# Fitting an antibody to a DUF3775 domain

A tryptophan, set in a loop among glutamate-rich helices, marks the site studied here on a DUF3775 domain-containing protein from Ectothiorhodospiraceae. The binder is an antibody Fv. Every structure and every shift in binding described below comes from computation, and none has been checked by experiment.

Target sequence: MLQISPNLVCWFISHVREFHAQEDVMLPDEPDHQNETWIDEALEEHADNVVYLELKNTVEELEPELQANMVALMWLGRGDYSEDEWDLALEEAKSNWTPRTADYLLATPMGADYLAEGLAMLGHSCEDD

Starting Fv: VH: QVQLVQSGSELKKPGASVKVSCKASGYTFTSHNIHWVRQAPGQGLEWMGWIFTKFAIPTYADDFKGRFVFSLDTSVSTAYLQISSLKAEDTAVYYCARRDSKTLALDYWGQGTLVTVSS VL: DIVMTQSPLSLPVTPGEPASISCKSSQSYVDPDSGIDYIAWYLQKPGQSPQLLIYWASTRYSGVPDRFSGSGSGTDFTLKISRVEAEDVGVYYCKQSLFDNAFGQGTKLEIK

The prefixes H: and L: mark the antibody's heavy and light chains, and residues without a prefix belong to the target. Numbering runs sequentially along each chain. Each design is compared with the baseline, the best design up to that point.

In the starting model, the heavy chain covers L8, W11, T58 and the stretch from E61 to L66. The light chain lies over P64 and E65 and extends across the region from E91 to P99, which includes that tryptophan, W97.

## The light chain and the W97 region

We begin with L:Y29R, in CDR-L1. The tyrosine donates a hydrogen bond to E91 and rests against K94 and S95, all on one target helix. Applied to the baseline, the substitution is predicted to be roughly binding-neutral, and it is not adopted.

The arginine forms a salt bridge with E91 but also brings its positive charge near K94, while L:D31 slips off P99 and L:P32 off Q34. Attraction and repulsion plausibly cancel: a new charge feels all its neighbors, not only its partner.

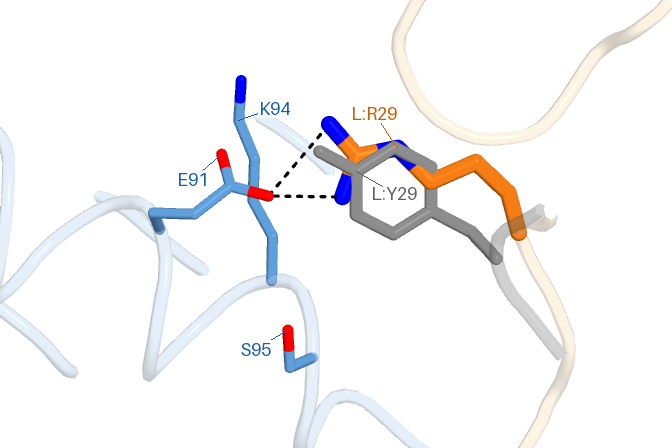
L:Y29R beside E91, K94 and S95, with the old side chain in gray, the new one in orange and target residues in blue. Each close-up shows one of several predicted models, with close polar atoms joined by dashes; the text follows the consensus of the predictions, so the two can differ.

L:Y38K changes another CDR-L1 tyrosine, whose ring lies against W97. Modelled against the target, this variant shows a large loss in affinity.

The lysine still reaches W97, but L:D31 and L:P32 lose their contacts with P99, T98 and Q34. A thin, flexible, charged chain is probably a poor stand-in for a flat ring next to tryptophan, and it may support the rest of CDR-L1 less well.

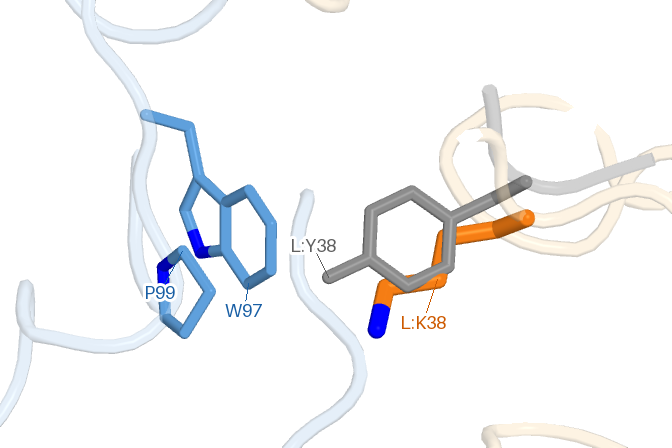
L:Y38K with target residues W97 and P99.

The next design, H:H32Y/L:S34N, alters a residue in CDR-H1 and one in CDR-L1, neither of which has a lasting contact with the target. Against the baseline, predicted binding is stronger, so both substitutions carry forward.

L:N34 now leans on P99, while H:Y32 stays uninvolved. Elsewhere H:K54 gains a salt bridge with E61, L:Y29 lets go of E91 and S95, and L:P32 leaves Q34. The new contacts may outweigh the lost ones, but the credit cannot be divided between the two substitutions.

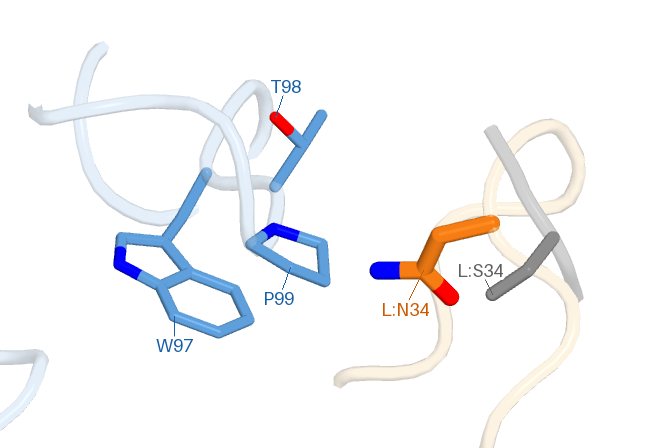
L:S34N with target residues W97, T98 and P99.

L:N34L/L:L98Y replaces that asparagine at P99, along with a CDR-L3 leucine that touches both P64 and W97. Computed affinity turns out much lower.

The model cannot place this antibody with any confidence, so there are no new contacts to read. A tyrosine may be too bulky for the space between P64 and W97, though the leucine introduced in CDR-L1 could also be responsible.

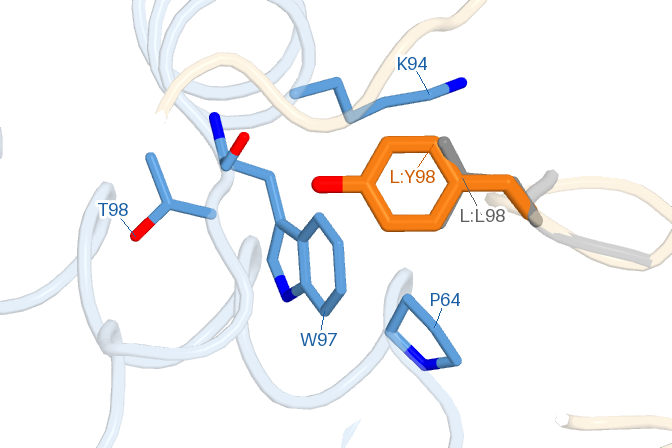
L:L98Y, laid onto the earlier design's pose, with P64, K94, W97 and T98.

## CDR-H2 and the patch around L8

H:F55Y adds a hydroxyl to a phenylalanine that sits against L8, W11 and T58. Applied to the baseline, it is predicted to disfavor binding strongly.

The tyrosine keeps L8 but loses W11 and T58. A hydroxyl is costly to bury without a hydrogen-bond partner, and it may push the ring away from this largely nonpolar patch.

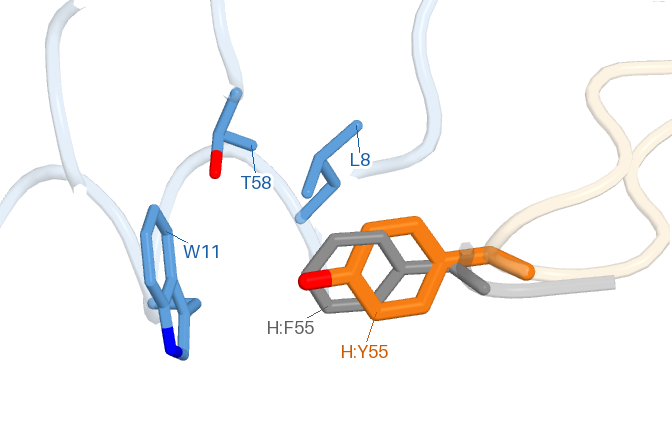
H:F55Y with target residues L8, W11 and T58.

In H:F52N/L:L98M, the CDR-H2 phenylalanine being replaced nestles among L8, T58, E61 and L62, and the CDR-L3 leucine spans P64 and W97. The prediction for this variant is a large loss in affinity.

No reliable binding arrangement emerges. Trading a ring for a small polar amide would be expected to leave L8 and L62 uncovered. Methionine is the milder change chemically, but its effect is not tested separately.

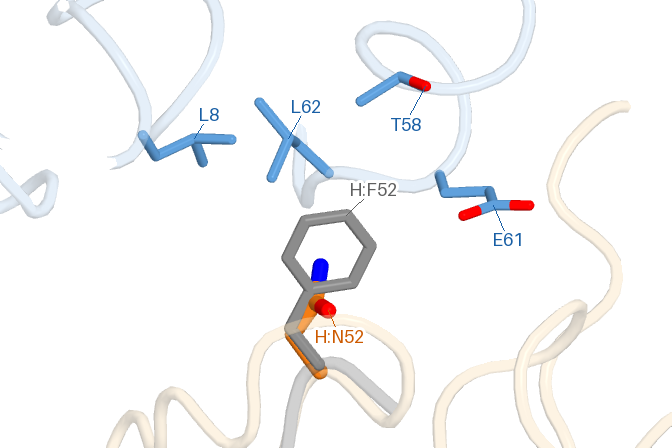
H:F52N with target residues L8, T58, E61 and L62.

H:N33H/H:F52Y changes the same phenylalanine together with a CDR-H1 asparagine that hydrogen-bonds to the backbone of E61. Relative to the baseline, binding is computed to be far weaker.

Here too the complex is too uncertain to interpret. Both new side chains are larger than the old ones and aim at the same stretch of target, so crowding near E61 is one possible cause. A backbone hydrogen bond also demands a reach and angle that histidine may not reproduce.

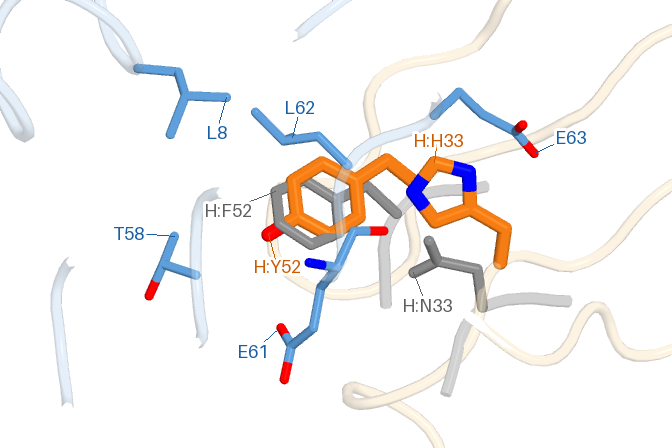
H:F52Y and H:N33H with L8, T58, E61, L62 and E63.

## CDR-L1 and CDR-H3

L:Y29I/L:Y38L turns both CDR-L1 tyrosines into aliphatic residues. In the current baseline, L:Y29 touches K94 and L:Y38 touches W97. Predicted affinity comes out lower.

L:I29 makes no dependable contact, and although L:L38 still meets W97, L:F99 loses it. New contacts from H:S101 to E61, L:N34 to Q34 and L:I36 to P99 evidently do not compensate. Together with the lysine result at L:38, this suggests that merely touching W97 is not enough, and that the ring's shape matters.

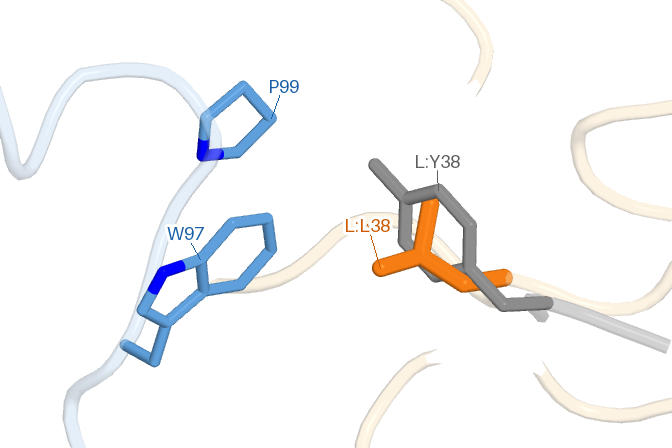
L:Y38L with target residues W97 and P99.

H:L104M/L:Y29R pairs a change to the CDR-H3 leucine resting on P64 with another try of arginine for the tyrosine at K94. Applied to the baseline, the pair is predicted to disfavor binding.

The methionine keeps P64 and extends to W97. The arginine again lies near the positive K94, this time without a salt bridge to E91. Uncompensated repulsion could explain the decline, though the more flexible methionine may contribute.

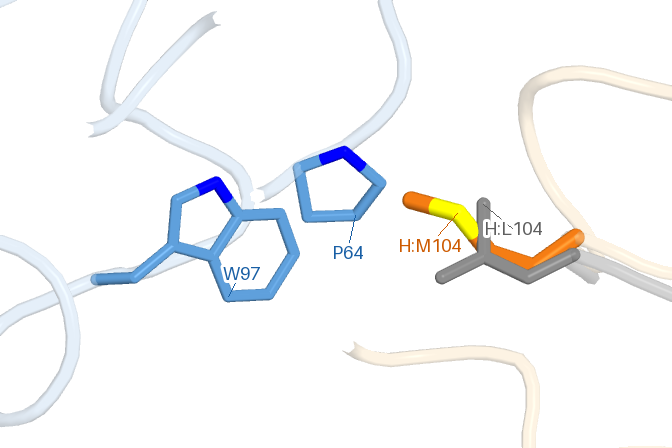
H:L104M with target residues P64 and W97.

H:R99T shortens a CDR-H3 arginine that lies along E63 and forms a salt bridge with it. Modelled against the target, the variant suffers a large loss in affinity.

The threonine holds no consistent contact, and H:F55 also comes away from T58. Because this is a single substitution, it is good evidence for the arginine's importance. The likely reason is that threonine has neither the length to reach E63 nor the charge to balance it.

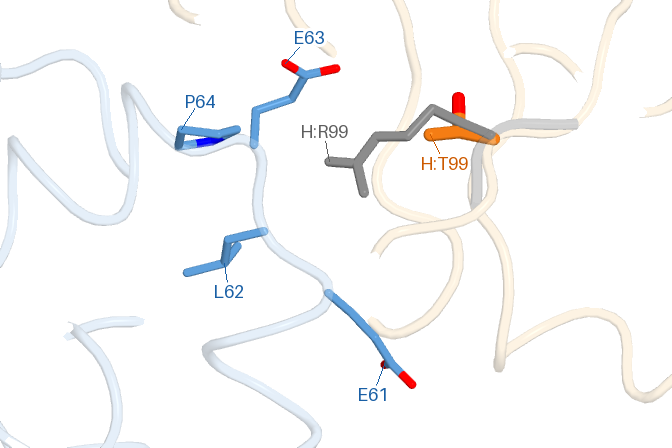
H:R99T with target residues E61, L62, E63 and P64.

## The tip of CDR-H2

H:F55N/L:Y38I replaces the ring against L8, W11 and T58 as well as the ring against W97. Compared with the baseline, expected binding is far weaker.

The calculation finds no trustworthy placement for the antibody. Each of the two tryptophans loses an aromatic partner, which may remove support on both sides of the interface at once. The share due to each change is unknown.

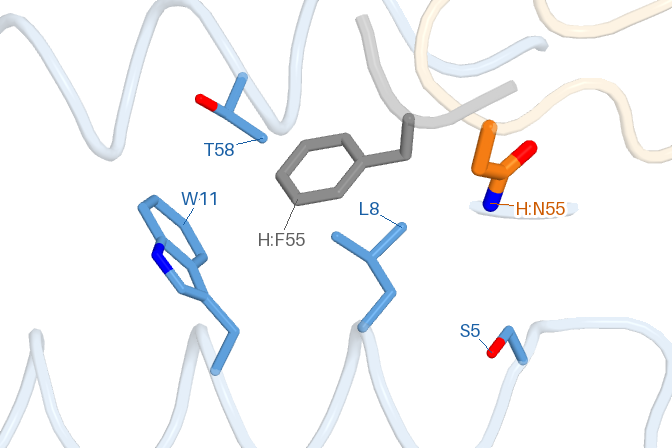
H:F55N with target residues S5, L8, W11 and T58.

H:F55W puts a larger ring system in place of that same phenylalanine at L8, W11 and T58. Computed affinity turns out higher, and this design becomes the baseline.

The tryptophan retains L8 and W11, though not T58. H:R99 picks up a hydrogen bond to the E61 backbone and L:Y29 recovers its bond to E91, while H:K54 loses its bond to T58. Both tyrosine and tryptophan give up T58, but only tryptophan keeps W11. The position therefore seems to reward a broad, mostly nonpolar face that covers L8 and W11 together.

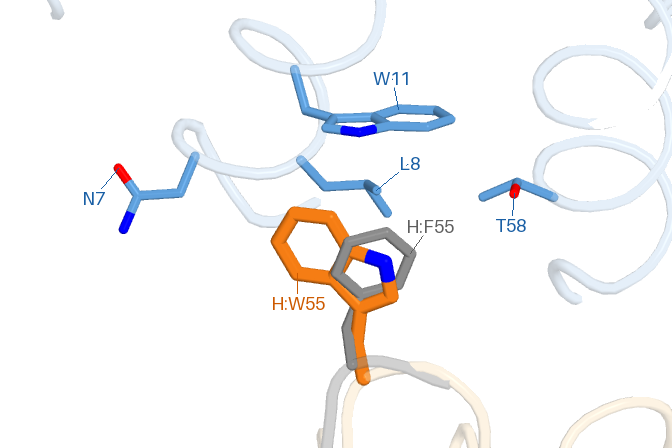
H:F55W with target residues N7, L8, W11 and T58.

H:A56D/H:L106D introduces aspartates in CDR-H2 and CDR-H3, at positions that make no regular contact with the target. Applied to the baseline, the pair is predicted to favor binding, and both are kept.

Neither aspartate engages the target. H:H35 settles against E63 and H:W50 against L62, while H:K54 leaves T58. H:R99 keeps its salt bridge but loses its close packing with E63 and its bond to the E61 backbone. These shifts do not clearly explain the gain, and an effect on loop shape is only a guess.

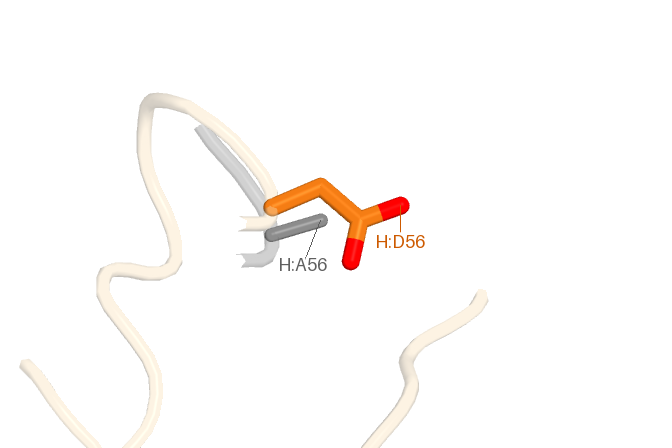
H:A56D, with no target residue close enough to be drawn.

## The glutamates E63 and E91

H:R99H/L:Y29D changes the arginine that pairs with E63 and the tyrosine that bonds to E91 and touches K94. For this variant the model predicts a loss in affinity.

The histidine offers E63 a hydrogen bond in place of the salt bridge, and the aspartate falls out of contact. H:H35 loses its packing with E63, while H:K54 meets T58, H:W55 meets N7 and H:S101 meets E61. A mostly neutral histidine is probably a weaker partner for glutamate, and a short acid is ill suited to approach E91. Either could account for the result.

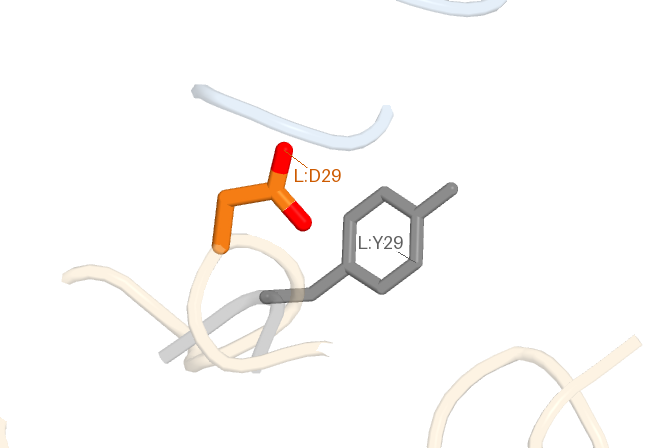
L:Y29D, with the old binder laid onto the new pose and no target residue close enough to be drawn.

L:Y29R/L:N101Q replaces the tyrosine at E91 and K94 along with a CDR-L3 asparagine that only grazes E63. Against the baseline, predicted binding is about equivalent, and the baseline stands.

The longer glutamine hydrogen-bonds to E63, and the arginine again combines a salt bridge to E91 with proximity to K94. The charge effects may cancel as before. The added hydrogen bond brings no evident net benefit, perhaps because it only replaces one made with water.

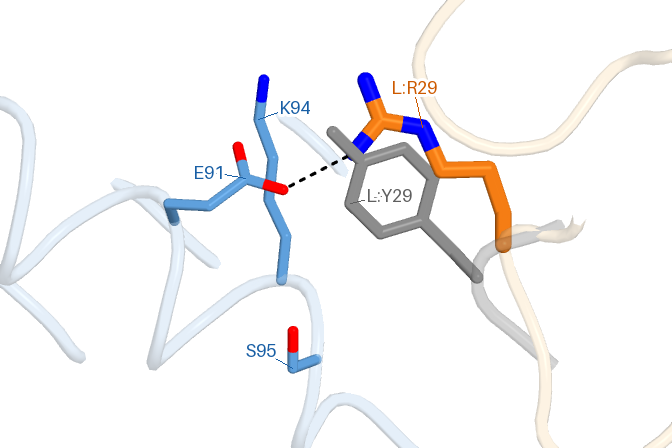
L:Y29R with target residues E91, K94 and S95.

## The resulting complex

The best design overall carries H:H32Y/H:F55W/H:A56D/H:L106D/L:S34N. It is predicted to bind far more strongly than the starting Fv, with a confidently modelled interface. Of these substitutions, only H:F55W is tested alone, and only H:W55 appears among the final contacts.

Final Fv: VH: QVQLVQSGSELKKPGASVKVSCKASGYTFTSYNIHWVRQAPGQGLEWMGWIFTKWDIPTYADDFKGRFVFSLDTSVSTAYLQISSLKAEDTAVYYCARRDSKTLADDYWGQGTLVTVSS VL: DIVMTQSPLSLPVTPGEPASISCKSSQSYVDPDNGIDYIAWYLQKPGQSPQLLIYWASTRYSGVPDRFSGSGSGTDFTLKISRVEAEDVGVYYCKQSLFDNAFGQGTKLEIK

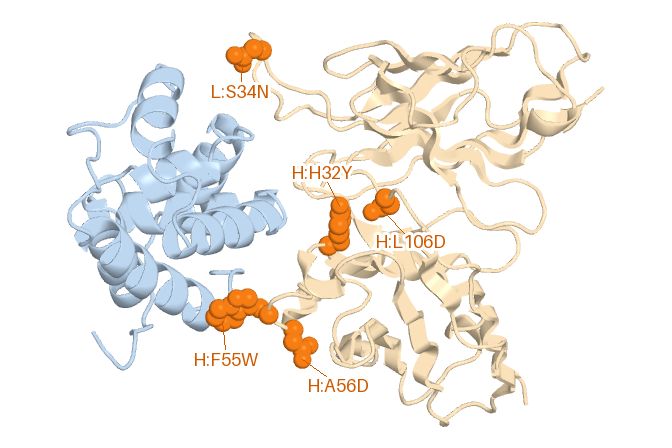
The whole final complex, with the target in pale blue, the binder in pale orange and the side chains that differ from the start as orange spheres.

## What this target wants

Over the nonpolar patch, the predictions favor aromatic faces: tryptophan at H:55 against L8 and W11, with H:F52 and H:W50 left in place over L8, L62 and L66. At the acidic center they favor a long, positive arginine at H:99 paired with E63. The best design also has H:H35 bonding to E63, H:N33 to the E61 backbone and H:K54 to its carboxylate.

Around P64 and W97, the favored arrangement keeps the ring of L:Y38 and the hydrophobic side chains of L:L98, L:F99 and H:L104, although the evidence for these last three is less direct. L:29 suits tyrosine, with arginine at best an even trade when it reaches E91.

The predictions argue against a hydroxyl-tipped ring or small polar side chain facing the L8 patch, against giving up the ring at L:38 or the charge at H:99, and against placing a positive charge beside K94 with no acid to offset it.